User: What is the target?

Reply: A transcriptional regulator from Bacteroidota, possibly just one domain. The site is mostly helical, with loop residues at its edges.

User: The target sequence is: MKLVIVTAVEEFQKDVLKLFKNSNIQNFSSSDIDGHKNSAPVLMASSWFPGEKFGNESRLFFSFTNDENIDVLFLQIKEFNNQLETNNPIKAVVVPIEKFI

The starting antibody Fv is: VH: EVQLQESGPSLVKPSQTLSLTCSVTGDSDSFYFWSWIRKFPGNKLEYMGYINSNGKTRYHPSLKSRISITRDTSKNQYYLQLNSVTTEDTATYYCARSSLEYWGQGTSVTVSS VL: DIVLTQSPATLSVTPGDSVSLSCRASQSIDKYLHWYQQKSHESPRLLIKYAKYLQSGIPSRFSGSGSGTDFTLSINSVETEDFGMYFCQQTDSAPYTFGGGTKLEIK

How should I read the results?

Reply: Structures and binding outcomes alike are computed predictions, not measurements. Numbering is sequential along each chain. Binder residues are marked heavy or light; the others belong to the target. Each candidate is built on, and compared with, the best design so far.

User: Heavy Phe31 packs against Asp15 and Phe80. What's the predicted outcome of heavy F31H?

Reply: An improvement, so it carries forward. Histidine lies against Lys14 and Asp15, hydrogen-bonding to Asp15 and, through its backbone, to Lys18. A polar ring probably suits this charged patch.

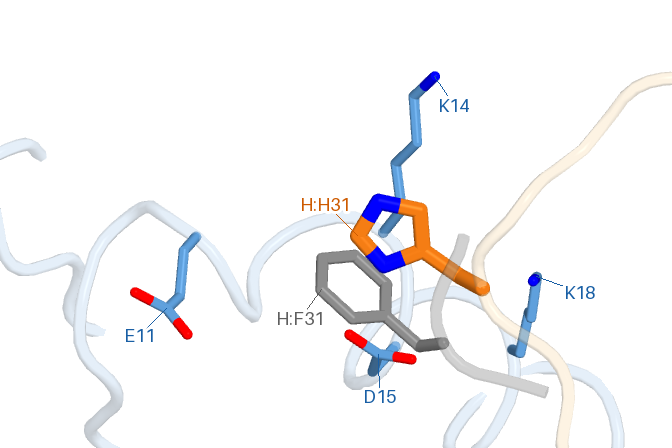
Heavy F31H near Lys14, Asp15 and Lys18, with the old side chain gray and overlaid on the new pose, the new one orange and target residues blue. The close-ups each come from a single predicted structure, whose polar contacts are dashed; some don't hold up in repeat predictions, and the text doesn't count them.

User: Heavy Arg58 bonds to Glu85 and Asn82's backbone; light Tyr53 rests on Glu68 and Val72. Is predicted binding gained or reduced with heavy R58K and light Y53L?

Reply: Greatly reduced. Lysine only grazes Glu85, and leucine Asn22 and Val72. Either shorter side chain could be responsible.

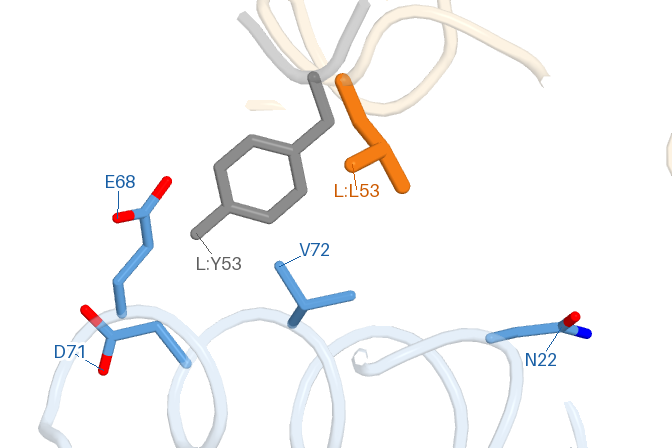
Light Y53L near Asn22, Glu68 and Val72.

User: Light Ala94 makes no lasting contact. Does light A94K improve predicted affinity?

Reply: No, it holds steady, so alanine stays. Lysine forms a salt bridge with Glu85, but heavy Arg58 already pairs with that residue, so another partner may add little.

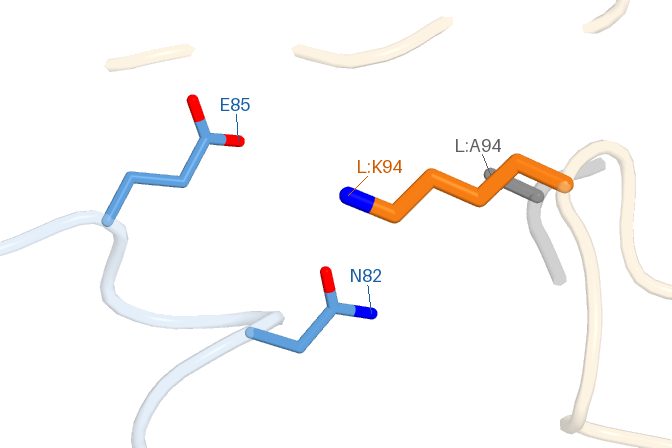
Light A94K near Asn82 and Glu85.

User: Heavy Asp29 pairs with Lys18. Light Tyr50 packs along Leu75, Gln76 and Glu79 and, like light Thr91, hydrogen-bonds to Glu79. Tighter or looser predicted binding after heavy D29Y and light Y50G/Y53R/T91G?

Reply: Far looser, with no reliable pose. Glycines cannot replace the side-chain bonds to Glu79, though any of the substitutions might be responsible.

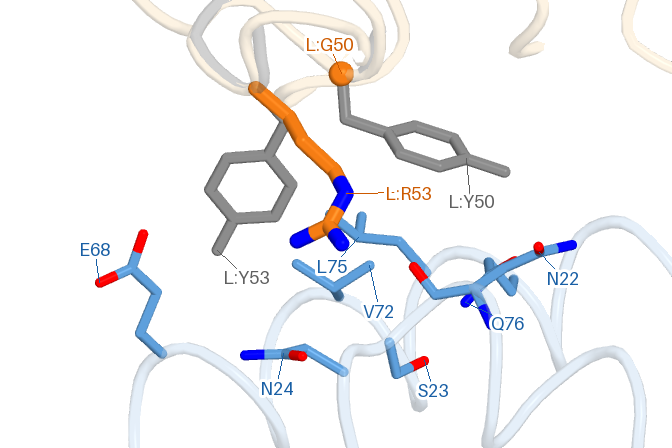
Light Y50G/Y53R, overlaid on the earlier pose, near Glu68, Val72, Leu75 and Gln76.

User: Heavy Trp34 has no stable target contact, and light Lys31 leans on Leu75. With heavy W34F and light K31L, is modelled binding tightened or loosened?

Reply: Tightened, and both carry forward. Leucine plausibly makes a better hydrophobic partner for Leu75, but heavy Phe34, still out of contact, could contribute indirectly. Heavy Ser53 gains a hydrogen bond to Asp15, while heavy Asn52 loses its bonds to the target backbone.

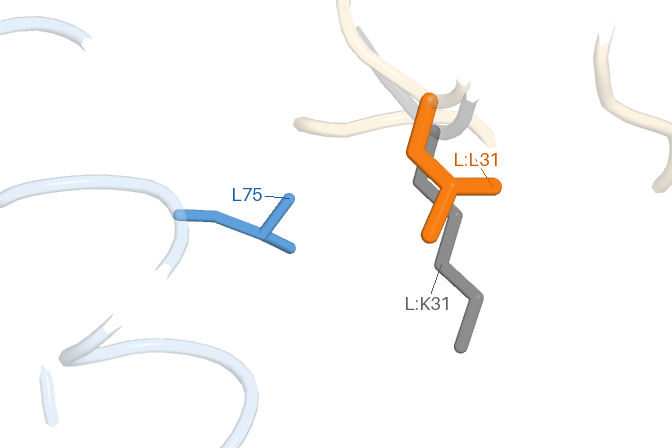
Light K31L beside Leu75.

User: Heavy Asn52 now sits against Leu84. What's the predicted outcome of heavy N52H?

Reply: No meaningful shift, so it is set aside. Histidine packs on Phe12 and Leu84 and hydrogen-bonds to Asp15, but heavy His31 and Ser53 lose their bonds to Asp15. It looks like an even trade.

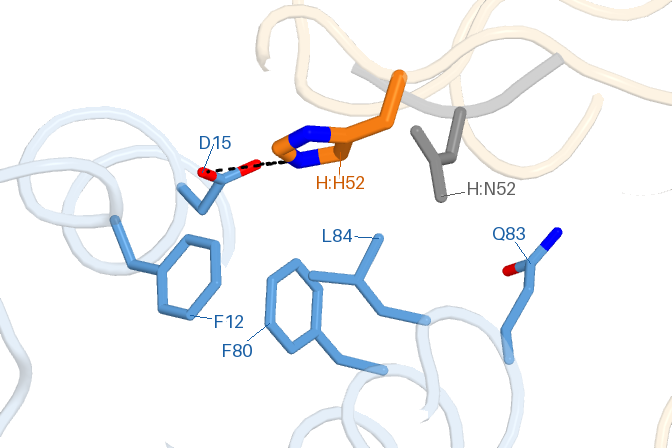
Heavy N52H near Phe12, Asp15 and Leu84.

User: Heavy Phe33 contacts Phe80 and Gln83. Light Tyr32 lies against Leu75 and Lys78, bonding to Leu75's backbone. Is predicted binding gained or reduced with heavy F33I/S53R and light Y32L/Y53W?

Reply: Reduced. Heavy Arg53 pairs with Asp15, and light Trp53 keeps the tyrosine's contacts. However, heavy Ile33 misses Phe80, light Leu32 loses the backbone bond, and heavy His31 loses its hydrogen bonds. These losses probably outweigh the new salt bridge.

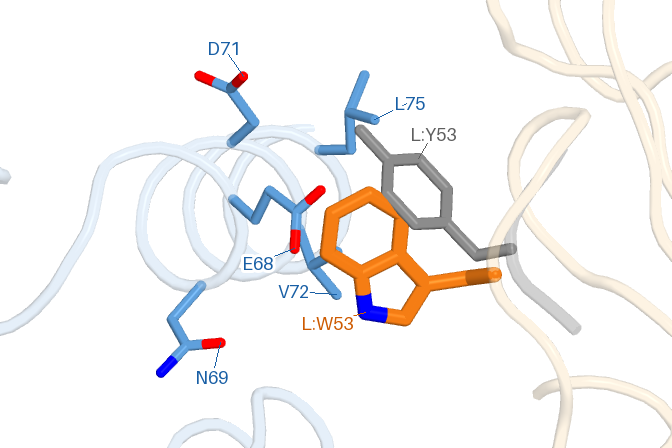
Light Y53W near Glu68, Val72 and Leu75.

User: Heavy Tyr50 packs on Gln83 and bonds to its backbone; heavy Asn54 brushes Glu11 and Leu84. Does heavy D29E/Y50R/N54H with light Y53R improve predicted affinity?

Reply: No, it drops sharply. With no dependable pose, contacts cannot identify the cause.

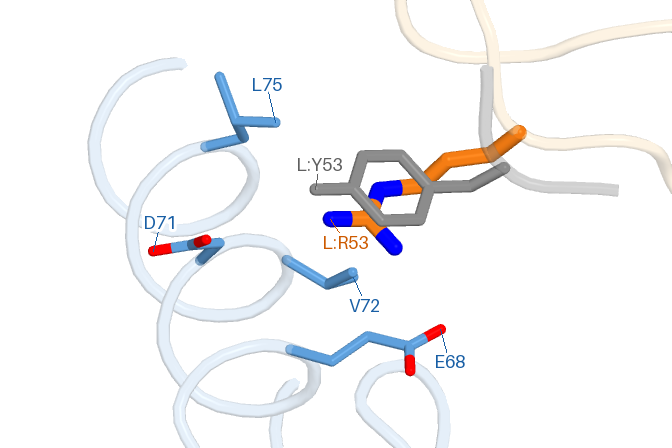
Light Y53R near Glu68, Asp71 and Val72.

User: Light Tyr96 packs against Gln83 and hydrogen-bonds to it. Tighter or looser predicted binding after light Y96W?

Reply: Much looser. Tryptophan keeps the packing but loses the bond, suggesting that this spot favors tyrosine's hydroxyl or its smaller ring.

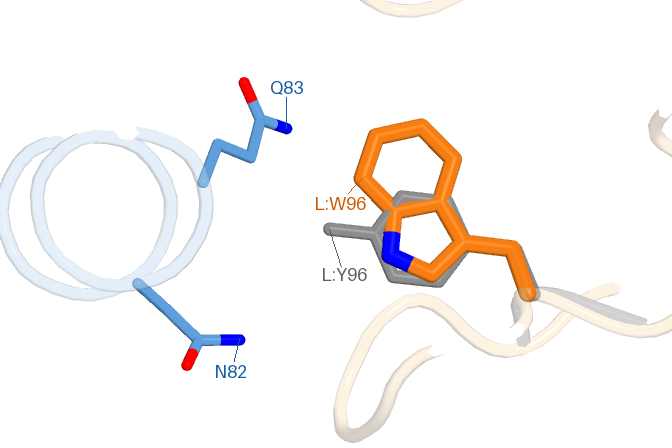
Light Y96W beside Asn82 and Gln83.

User: Heavy Ser99 skims Glu79, while heavy Ser53 and Arg58 engage Asp15 and Glu85 respectively. With heavy S53K/R58N/S99K and light Y53R, is modelled binding tightened or loosened?

Reply: Greatly loosened, with no trustworthy pose. Placing positive charges near acidic residues is apparently not enough, though the individual effects cannot be separated.

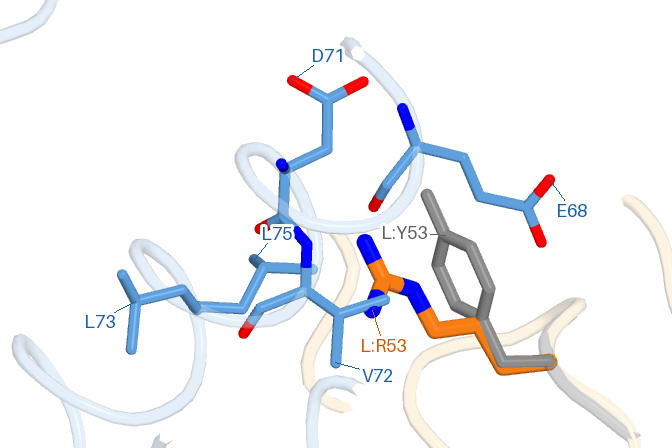
Light Y53R, overlaid on the earlier pose, near Glu68, Asp71 and Val72.

User: What's the predicted outcome of heavy D29N/Y50M and light Y32L/Y96V, at positions contacting Lys18, Gln83, Leu75 and Lys78?

Reply: A large reduction. Both new heavy residues disengage, light Val96 scarcely reaches Gln83, and light Leu32 packs without the backbone bond. Salt bridges appear elsewhere but seemingly cannot replace the tyrosines' hydrogen bonds and the pairing with Lys18.

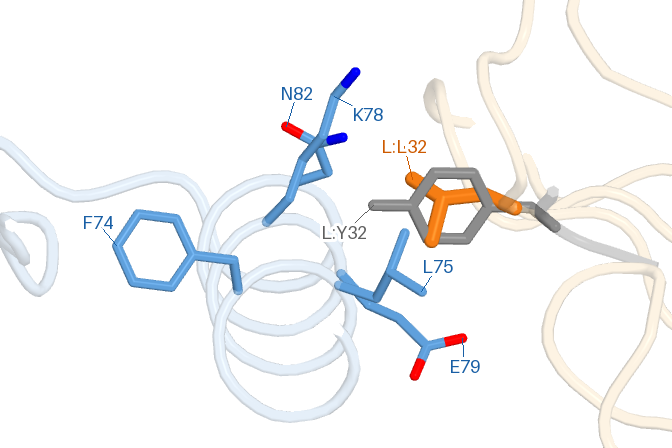
Light Y32L near Leu75, Lys78 and Glu79.

User: Heavy Lys56 has no persistent contact, whereas light Tyr96 holds Gln83. Is predicted binding gained or reduced with heavy K56Q and light Y96W?

Reply: Greatly reduced. Glutamine packs on Glu85 and bonds to its backbone, but tryptophan again lacks the Gln83 bond. Y96W is similarly costly alone, making it the likely cause.

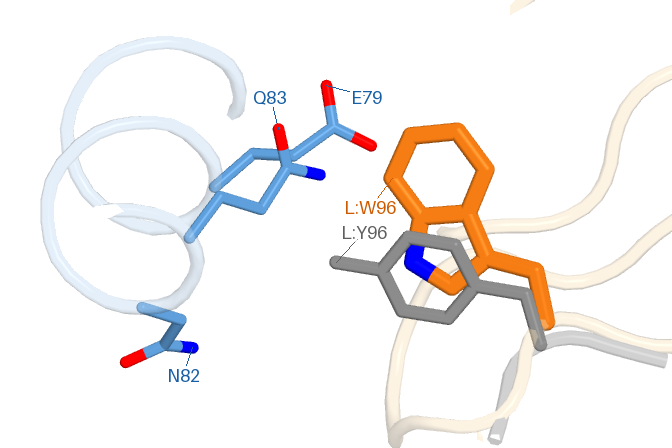
Light Y96W near Glu79, Asn82 and Gln83.

User: Heavy Asn52 touches Leu84, and light Ala94 is free. Does combining heavy N52H with light A94K improve predicted affinity?

Reply: No, it stays level, and neither is kept. Lysine pairs with Glu85 and bonds to the Asn82 and Gln83 backbones, while histidine again takes over Asp15 from its neighbors. Extra contacts need not mean a better prediction.

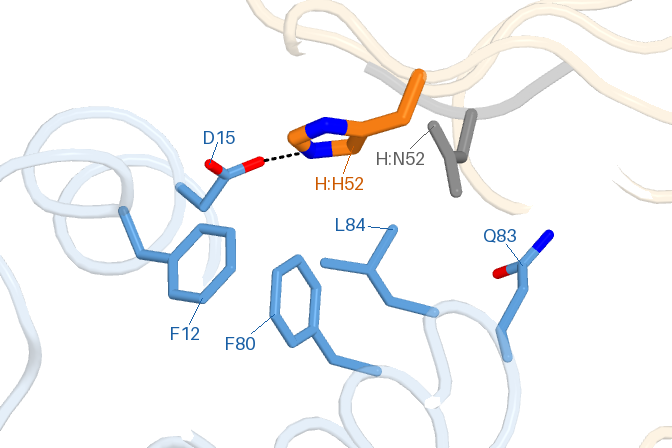
Heavy N52H near Phe12, Asp15 and Leu84.

User: Light Tyr53 covers Glu68 and Val72. Tighter or looser predicted binding after light Y53S?

Reply: Far looser, and the pose becomes uncertain. Serine retains a hydroxyl, so the ring's packing is probably what matters. Losing that ring may also help explain the candidates containing light Y53L or Y53R.

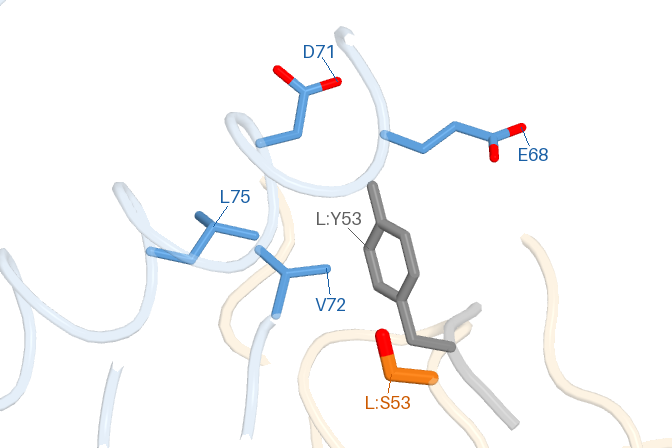
Light Y53S near Glu68, Val72 and Leu75.

User: Heavy Phe33 meets Phe80 and Gln83, and light Tyr32 meets Leu75 and Lys78. With heavy F33S and light Y32M, is modelled binding tightened or loosened?

Reply: Loosened. Serine hardly reaches Gln83, methionine keeps only Lys78, and light Tyr96 loses its hydrogen bond. Lost aromatic packing at either position could explain it.

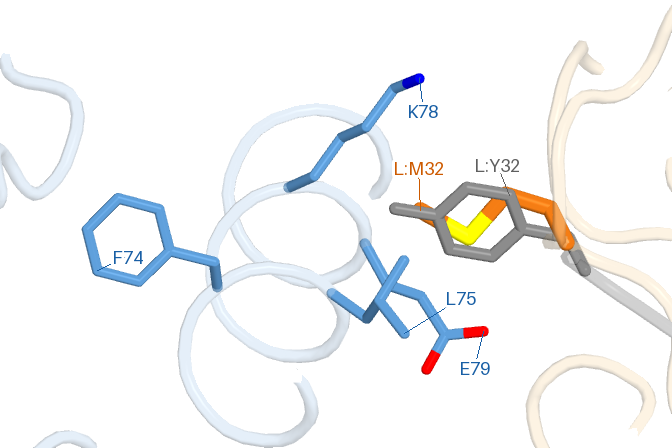
Light Y32M near Leu75, Lys78 and Glu79.

User: Heavy Asn52 contacts Leu84, while heavy Lys56, Ser98 and Glu101 have no regular partners. What's the predicted outcome of heavy N52H/K56Q/S98D/E101Q?

Reply: An improvement, and all carry forward. On the heavy chain, Asp98 forms a salt bridge with Lys18, Gln56 packs on Leu84 and bonds to Glu85's backbone, and Gln101 grazes Asn22. His52 engages Phe12, Asp15 and Leu84, and Tyr32 gains packing on Asp15, Leu19 and Phe80. N52H alone is neutral, so the gain probably needs the other substitutions, though none can be singled out.

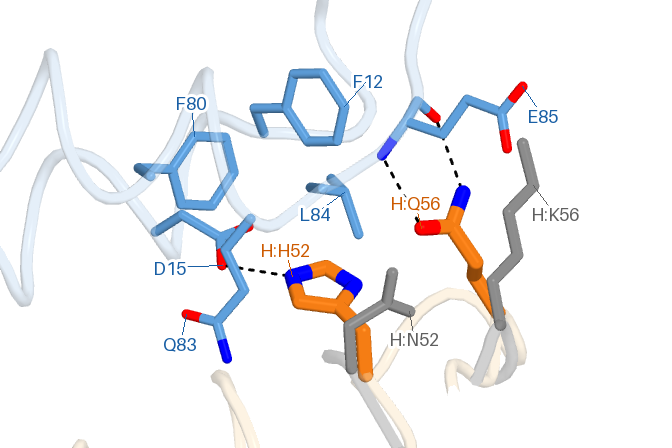
Heavy N52H/K56Q near Phe12, Asp15, Leu84 and Glu85.

User: Light Leu31 rests on Leu75, and light Tyr53 on Glu68 and Val72. Is predicted binding gained or reduced with light L31K/Y53T?

Reply: Greatly reduced. Lysine still reaches Leu75, but threonine only brushes Val72. Given the serine result, the missing ring is the likelier cause, although restoring lysine may contribute.

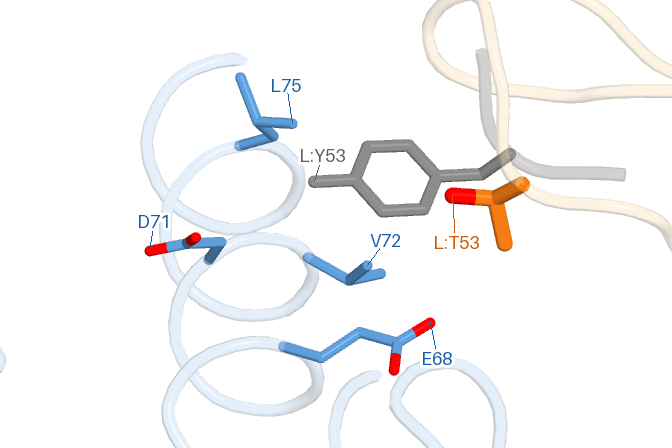
Light Y53T near Glu68, Val72 and Leu75.

User: Which design is best overall?

Reply: The one with heavy F31H/W34F/N52H/K56Q/S98D/E101Q and light K31L. It is predicted to bind far better than the start, with a confidently modelled interface.

Its sequence is: VH: EVQLQESGPSLVKPSQTLSLTCSVTGDSDSHYFFSWIRKFPGNKLEYMGYIHSNGQTRYHPSLKSRISITRDTSKNQYYLQLNSVTTEDTATYYCARDSLQYWGQGTSVTVSS VL: DIVLTQSPATLSVTPGDSVSLSCRASQSIDLYLHWYQQKSHESPRLLIKYAKYLQSGIPSRFSGSGSGTDFTLSINSVETEDFGMYFCQQTDSAPYTFGGGTKLEIK

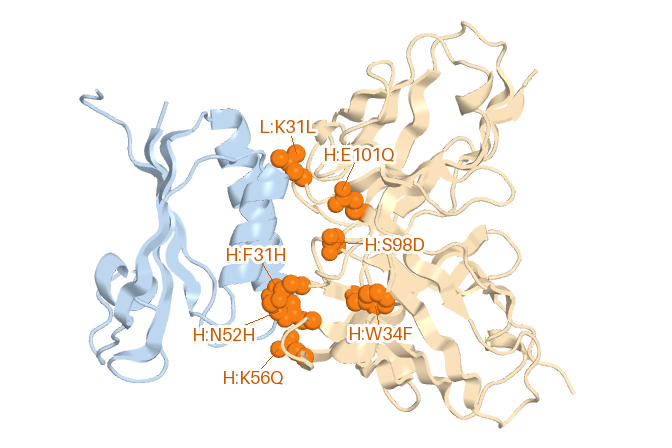
The final complex, with the target pale blue, the binder pale orange and side chains that differ from the start as orange spheres.

User: What does this target want from a binder?

Reply: The predictions favor aromatic packing along the helix from Glu68 to Gln83. The clearest cases are light Tyr53 over Glu68 and Val72, and light Tyr96 against Gln83, although the latter's hydrogen bond is absent from the final model. Combined substitutions also support keeping light Tyr32 at Leu75, light Tyr50 and Thr91 bonded to Glu79, heavy Phe33 at Phe80, and heavy Tyr50 and Arg58 bonded to the backbone around Gln83.

Near Lys14 and Asp15, they favor histidine at heavy 31. With less individual evidence, they favor leucine at light 31 against Leu75, aspartate at heavy 98 opposite Lys18, and heavy His52 and Gln56 around Leu84.

They disfavor small or non-aromatic side chains at light 53, tryptophan at light 96, and giving up the interface's rings and hydrogen bonds for extra salt bridges.